Target sequence, an antibiotic biosynthesis monooxygenase from Chitinibacteraceae: MTSSTVAKPDIPAATQGAVFRVDQFVVPNAVLPAFMKQVRRIDALLHEMPGCEQNLVLTRAHDADTTRVLTLVQWQSQTAMVVARDFVQQIYAAEGFAPPAFIQQLGVVADFGVFGVA

Starting binder, a 125-residue nanobody: EVQLLESGGGLVQPGGSLRLSCAASGRPPSIIVMGWFRQAPGKGREFVATIEVSSGSTYYGDSVKGRFTISRDNSKNTAYLQMNSLRAEDTAVYYCAAVPEPKDDDDDDILKLYWGQGTQVTVSS

Folding the sequences together gives this model.
């Protein structure tokens, strides 16, 4: 599950505006279809958000029983990322959906990050 | 298919007021969130306000809080943005946005945003 909640970016001097939200997940293969359905669902929303310049969902094998999923979203600015976060949080509230609980229930291990361009 | 029809934009002097409307029509899934974004010349699109349909809860961008009020008329499936104490920096194209209720049928469950065509607001002394 891609979380829109972000820590403040650590923005290096190389790029002053663009920020990247990059999340990684280790997903048990048995629940991978359920996990990917939610990832693709939110990825479609993020694609529509103002300031989203690129979004990708990538996968690779992690071990025999798990898959690593990486989600990447390039935002025009930190402001654009924060706006999208707030909007997504409202949608989750309206749906009664709690991403941390979903991740825990599926046994997914998550690593969330906000990056600047070096 | 949901269609959003915006109205209420125009030219106004600083300190003035405008009321924007966004009517949702068509045969949609139910709408769960409605809101407004704006884009000023030479700038990125900025969040203005949203309202959750079921709870009536609202959120506002920092630059408009206290001056703008979002509301909804449940009987008309219409959202309103009351803009008071307008300033030159409020000049922008204002876009209505709507989020449909997720389908119970998981096969087609994708979050899709519906956008209006935009309405121009110009605040000029």
């Amino acid at each position: 599950m891609t979380s829109s909640t972000v820590a403040k970016p650590d923005i290096p001097a190389a790029t002053q505006g663009a920020v990247f939200r990059v999340d990684q997940f280790v997903v048990p293969n048995a629940v991978l279809p359920a996990f990917m359905k939610q990832v693709r669902r939110i990825d479609a929303l993020l694609h529509e958000m103002p300031g989203c310049e690129q979004n990708l969902v990538l996968t690779r094998a992690h071990d025999a029983d798990t898959t690593r999923v990486l989600t990447l979203v390039q935002w025009q600015s930190q402001t654009a990322m924060v706006v999208a976060r707030d909007f997504v949080q409202q949608i989750y509230a309206a749906e009664g959906f709690a991403p941390p609980a979903f991740i825990q229930q599926l046994g997914v291990v998550a690593d969330f990050g906000v990056f600047g361009v070096a | 298919e949901v269609q959003l029809l915006e109205s209420g934009g125009g030219l106004v002097q600083p300190g003035g007021s405008l009321r924007l409307s966004c009517a949702a029509s068509g045969r949609p899934p139910s709408i769960i969130v409605m809101g407004w974004f704006r884009q000023a010349p030479g700038k990125g699109r900025e969040f203005v306000a949203t309202i959750e349909v079921s709870s009536g809860s609202t959120y506002y961008g920092d630059s408009v809080k206290g001056r703008f009020t979002i509301s909804r008329d449940n009987s008309k499936n219409t959202a309103y943005l009351q803009m008071n104490s307008l300033r030159a920096e409020d000049t922008a194209v204002y876009y209505c946005a709507a989020v449909p209720e997720p389908k119970d049928d998981d096969d087609d469950d994708i979050l899709k945003l519906y956008w209006g065509q935009g309405t121009q607001v110009t605040v000029s002394s």

The site comprised two helical stretches of the target, Arg41 to Glu48 and Val83 to Glu95, with adjoining loop residues. Leu45, Met49, Pro50, Val83, Phe87 and Ile91 offered nonpolar surface, while Arg41, Glu48 and Glu95 supplied charge. The nanobody, numbered sequentially along its chain, met the site with its framework and all three complementarity-determining regions (CDRs). All structures and binding effects described here were computed, and none was tested experimentally. Each variant was compared with the baseline, the best design up to that point.

The first variant combined Thr50Ile and Glu52Gln in CDR2 with Val99Ala in CDR3, and was predicted to weaken binding. Thr50 had rested against target Phe87 and hydrogen-bonded to Gln90, Val99 had touched target Phe87 and Ile91, and Glu52 had only grazed the helix. The variant could not be placed reliably, and the loss could not be assigned to any one substitution.

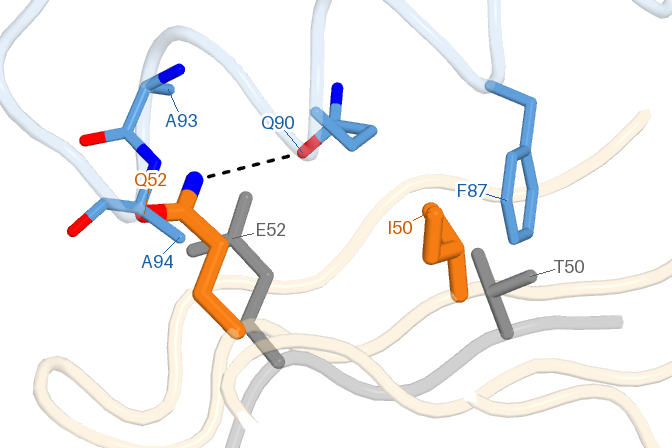
Thr50Ile and Glu52Gln near target Phe87, Gln90, Ala93 and Ala94, with old side chains in gray, new ones in orange and target residues in blue. In every panel, a dashed line is a polar contact in that particular model; the discussion ignores those that don't recur across predictions.

The Val99Asn variant was expected to bind far less avidly than the baseline. Valine had supplied a compact hydrocarbon surface to target Phe87 and Ile91. No dependable complex emerged, but an amide in that position would probably give up water without finding hydrogen-bond partners in return.

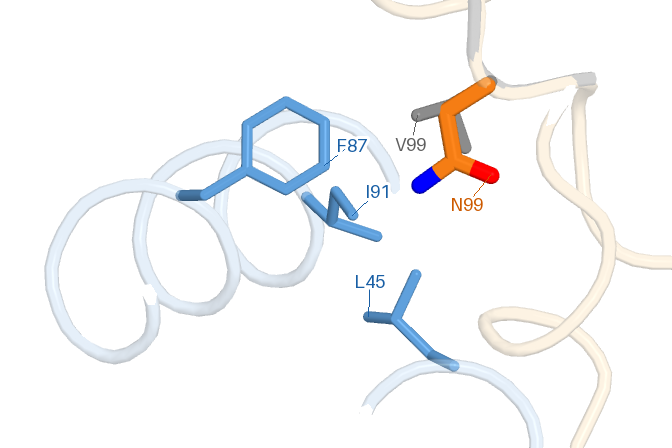
Val99Asn, overlaid on the baseline pose, with target Leu45, Phe87 and Ile91.

Predicted affinity following Asp109Trp in CDR3 turned out lower. The aspartate had formed a salt bridge with target Arg41, which a neutral indole cannot reproduce. Loss of this pairing was a plausible cause, although the variant's binding geometry remained uncertain.

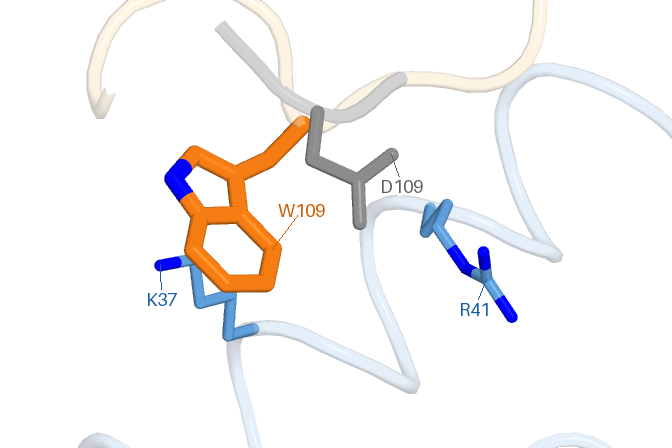
Asp109Trp beside target Lys37 and Arg41.

In terms of modeled binding, the combination of Ile51Gln, Glu52Tyr and Val99Trp was a large step backward. Ile51 had made no steady target contact, and Glu52 very little. Tryptophan may have been too large for the space valine occupied against target Phe87 and Ile91, but with three substitutions and no trustworthy structure this remained conjecture.

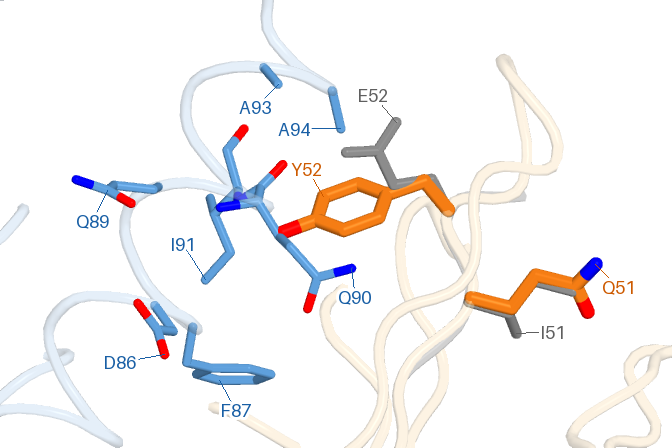
Glu52Tyr and Ile51Gln, overlaid on the baseline pose, near target Phe87, Gln90, Ala93 and Ala94.

Introduced into CDR3, Ile110Val gave a computed affinity that was essentially conserved. The shorter side chain still reached target Ala44, suggesting that this contact did not need isoleucine's extra carbon. Binder Leu113 lost contact with target Leu45 at no evident cost. The starting design remained the baseline.

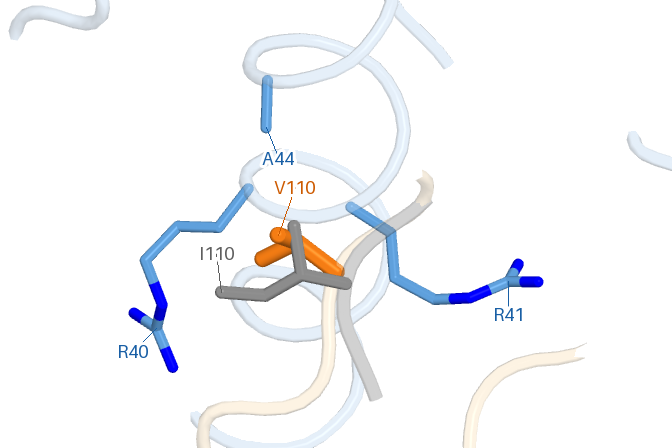
Ile110Val with target Arg40, Arg41 and Ala44.

When Leu111Trp in CDR3 was modeled, the complex was stabilized. Leucine had touched target Arg41, Leu45 and Ile91. Tryptophan kept Arg41 and Ile91 and, in place of Leu45, reached Ile42, Tyr92 and Glu95, so its broad ring probably filled the space between the helices more completely. Binder Val33 also met target Gln90, and Asp109 gained a backbone hydrogen bond to target Arg41, while Leu113 parted from target Leu45. This variant became the baseline.

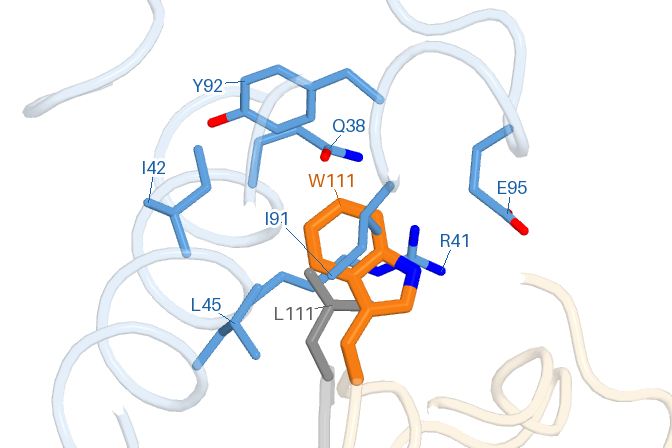
Leu111Trp among target Arg41, Ile42, Leu45, Ile91, Tyr92 and Glu95.

The prediction for Asp109Thr was weaker binding. In the new baseline, the aspartate formed salt bridges with target Lys37 and Arg41, in addition to its backbone hydrogen bond. Threonine merely brushed Arg41. Since a small neutral residue and a large one had both fared worse, the negative charge appeared to be what mattered.

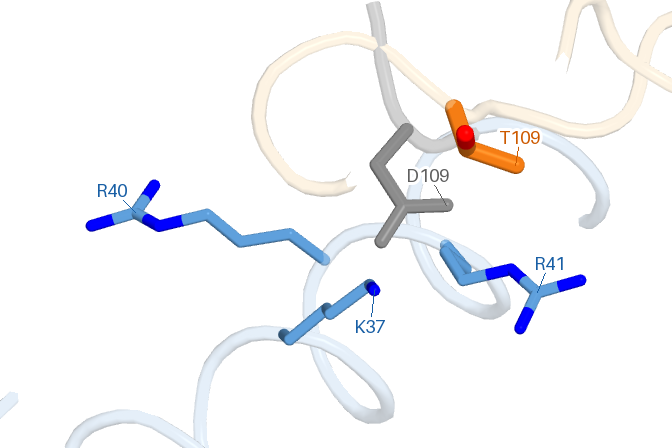
Asp109Thr near target Lys37, Arg40 and Arg41.

The Thr50Arg variant was predicted to bind much less tightly than the baseline. Threonine had fitted against target Phe87 while hydrogen-bonding to Gln90. The calculation settled on no clear arrangement for the variant, but a long, charged side chain would presumably be hard to accommodate beside that aromatic ring.

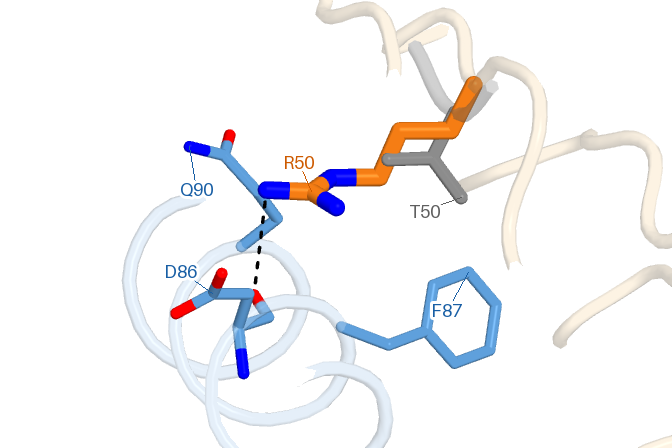
Thr50Arg with target Asp86, Phe87 and Gln90.

Computed affinity after Leu113Tyr in CDR3 was far lower. Leucine had lain against target Glu48 and Phe87, and the longer, rigid phenol may have crowded them, though no reliable structure was available to show it. The benefit of an aromatic ring at binder position 111 evidently did not extend two residues along the loop.

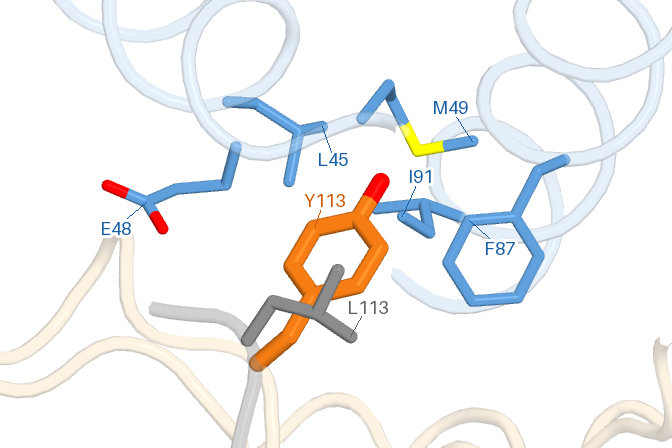
Leu113Tyr among target Leu45, Glu48, Met49, Phe87 and Ile91.

For predicted binding, Pro29Phe in CDR1 was neither a gain nor a loss. Neither residue made a persistent contact with the target, so the added hydrophobic surface apparently had nothing to engage. The substitution was not retained.

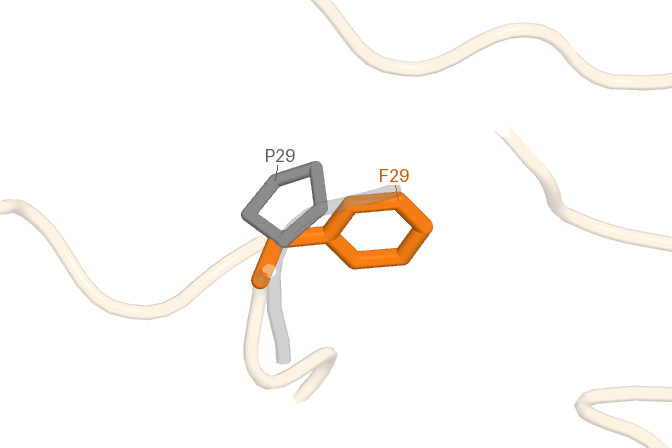
Pro29Phe, with no target residue close enough to be drawn.

Placed in the binder, Trp111His gave a modeled affinity that was severely compromised. Tryptophan had spanned the site from target Arg41 and Ile42 to Ile91, Tyr92 and Glu95, whereas the histidine variant had no well-defined placement. Histidine is smaller and more polar, which suggested that the position called for extensive nonpolar surface and that aromaticity alone was insufficient.

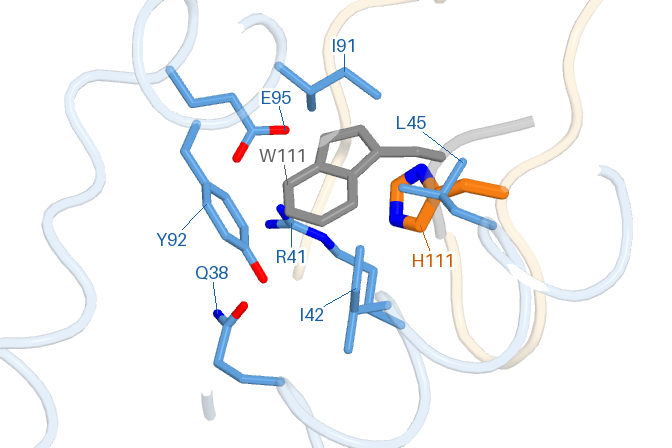
Trp111His among target Arg41, Ile42, Ile91, Tyr92 and Glu95.

When Thr50Leu was modeled, the complex was strongly destabilized. Leucine might seem a natural partner for target Phe87, but it is bulkier than threonine and lacks the hydroxyl available to target Gln90. Its contacts could not be established. Taken with arginine and the earlier combination containing isoleucine, the result pointed to limited room at binder position 50.

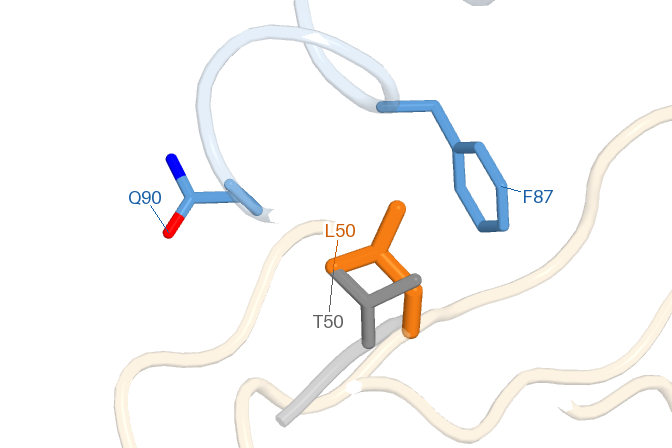
Thr50Leu beside target Phe87 and Gln90.

Ile32Asn in CDR1 was expected to weaken binding. Isoleucine had covered target Ala94 and Glu95. Asparagine exchanged that packing for a hydrogen bond to Glu95, and binder Trp111 gained one to the same residue. Hydrogen bonds must compete with water, and these apparently did not repay the lost nonpolar contact.

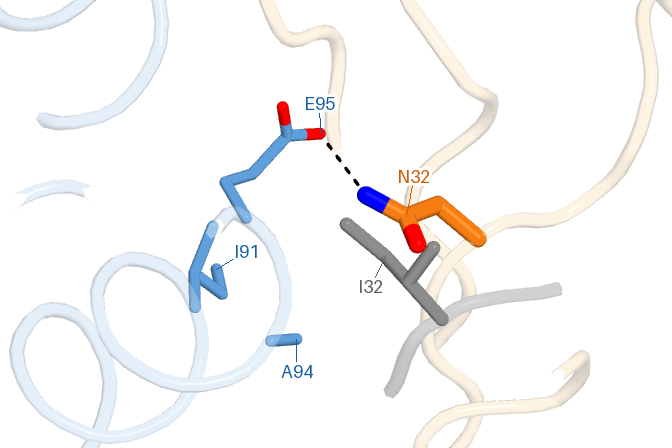
Ile32Asn near target Ile91, Ala94 and Glu95.

The Glu52Ile variant was predicted to bind more avidly than the baseline. Glutamate had touched target Ala94, whereas isoleucine lay across both Ala93 and Ala94. Alanine methyl groups offer nothing to a carboxylate and probably suited a hydrocarbon better. The gain came despite the loss of the binder's Thr50 hydrogen bond and Val33 contact with target Gln90, and of the Asp109 backbone bond to target Arg41. Ile52 joined Trp111 in the baseline.

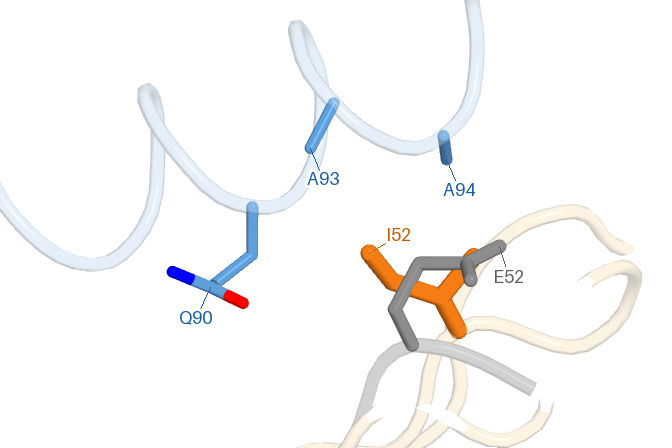
Glu52Ile with target Gln90, Ala93 and Ala94.

Affinity following Glu101Tyr in CDR3 was computed to be lower. The glutamate had sat near the like charge of target Glu95, and tyrosine replaced that repulsion with packing against Ala94 and Glu95. Binder Ile32, Val33 and Asp109 also gained contacts. However, binder Phe37 lost target Met49 and Phe87, and Ile52 lost target Ala93, so an attractive local change may have been outweighed by poorer seating elsewhere.

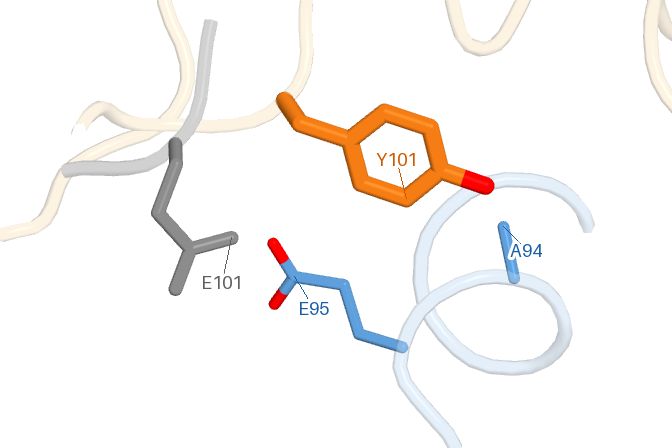
Glu101Tyr beside target Ala94 and Glu95.

In terms of predicted binding, the CDR3 combination of Asp107Gly, Ile110Leu and Leu113Val was an improvement. Position 107 made no lasting target contact before or after. Leu110 kept target Ala44 and added Arg41, against which binder Asp109 now packed and regained its backbone hydrogen bond. Val113 kept target Phe87, added Met49, and traded packing on Glu48 for a backbone hydrogen bond to it.

Around target Glu95, binder Pro102 made contact in place of Ile32 and the close approach of Glu101 was relieved, while binder Phe37 lost target Met49. The loop seemed to have settled more snugly, although no single substitution could be credited. All three were carried forward.

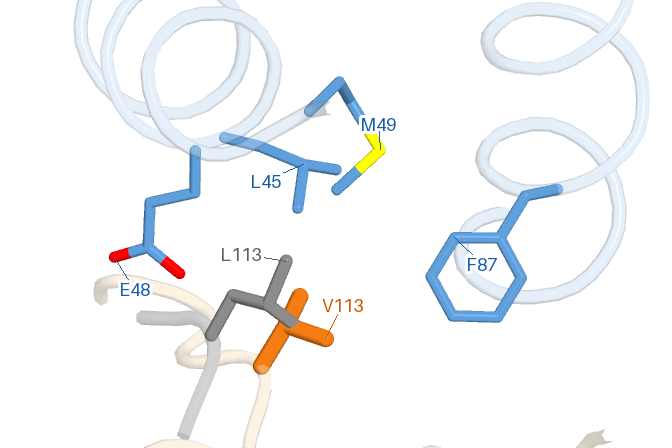
Leu113Val among target Leu45, Glu48, Met49 and Phe87.

Introduced together, Pro102Val, Asp109Ile and Trp111Leu gave a greatly reduced predicted affinity. Val102 lacked proline's contact with target Glu95, Ile109 could form no salt bridge with target Arg41, and Leu111 reached only target Arg41 and Leu45. The binder shifted, and its Phe47 and Leu110 lost contacts. New salt bridges from binder Asp104 and Asp108 to target Lys37 apparently could not offset the combined losses.

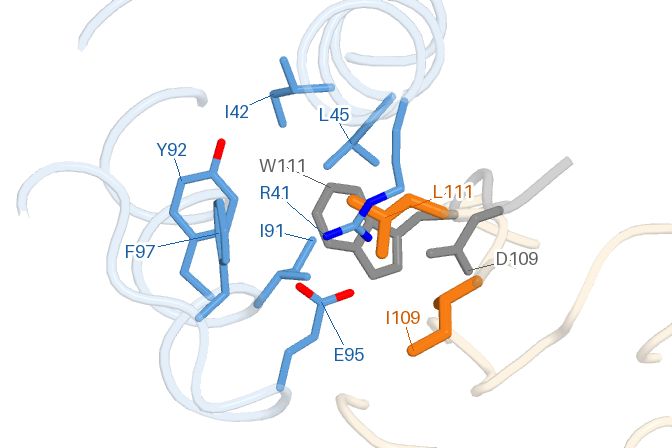
Trp111Leu and Asp109Ile with target Arg41, Ile42, Leu45, Ile91, Tyr92 and Glu95.

When Pro102Val, Asp109Pro and Val113Leu were modeled together, the complex was markedly destabilized. Val102 again failed to engage target Glu95. Pro109 preserved the packing and backbone hydrogen bond with target Arg41 but not the salt bridge, and Leu113 gave up target Met49 and the backbone bond to Glu48. Binder Phe47, Leu110 and Trp111 also lost contacts, while Ile32 and Asp108 gained some. The result was consistent with a need for charge at position 109, without isolating it.

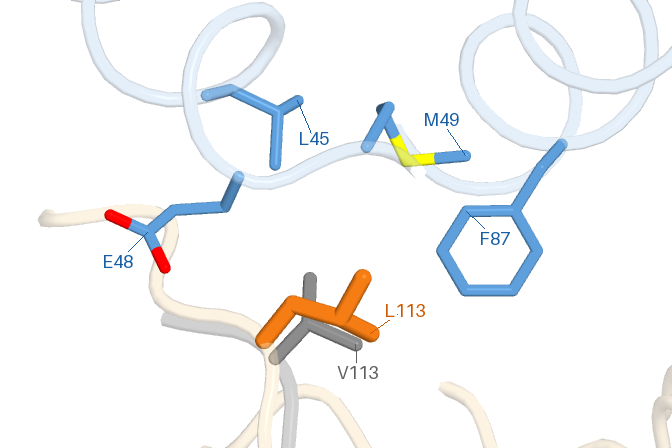
Val113Leu among target Leu45, Glu48, Met49 and Phe87.

The best design overall carried Glu52Ile, Asp107Gly, Ile110Leu, Leu111Trp and Leu113Val. Its interface was modeled with confidence, and it was predicted to bind far better than the starting nanobody.

Final sequence: EVQLLESGGGLVQPGGSLRLSCAASGRPPSIIVMGWFRQAPGKGREFVATIIVSSGSTYYGDSVKGRFTISRDNSKNTAYLQMNSLRAEDTAVYYCAAVPEPKDDDGDDLWKVYWGQGTQVTVSS

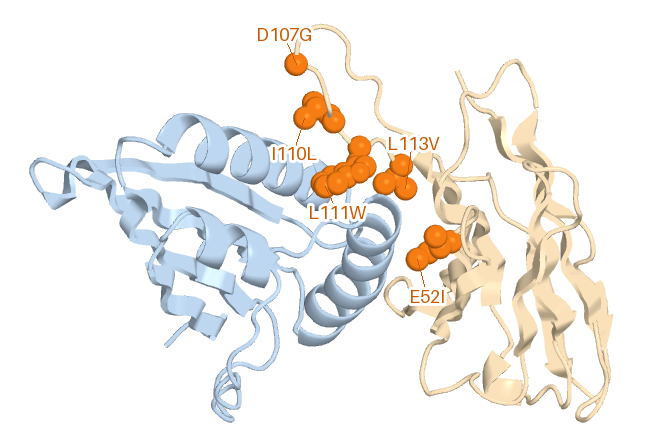
The final complex, with the target in pale blue, the binder in pale orange and side chains that differ from the start as orange spheres.

The predictions favored a binder that covered the target's nonpolar helical surface with side chains of closely matched size. Tryptophan at binder position 111 bridged the two helices, and aspartate at 109 paired with target Arg41. Around target Phe87, the preference was for compact residues: Thr50, Val99 and Val113, the last supported only in combination with Gly107 and Leu110. Isoleucines at 32 and 52 suited the patch around target Ala94. The binder's Phe37, Arg45, Phe47, Tyr59 and Trp115 extended the interface, and its Lys112 paired with target Glu48, but these were never varied.

The predictions disfavored larger residues at binder position 50, tyrosine at 101 or 113, polar replacements at 32, 99 or 111, and loss of the charge at 109. An added hydrogen bond or salt bridge was not enough in variants that sacrificed well-fitted nonpolar packing.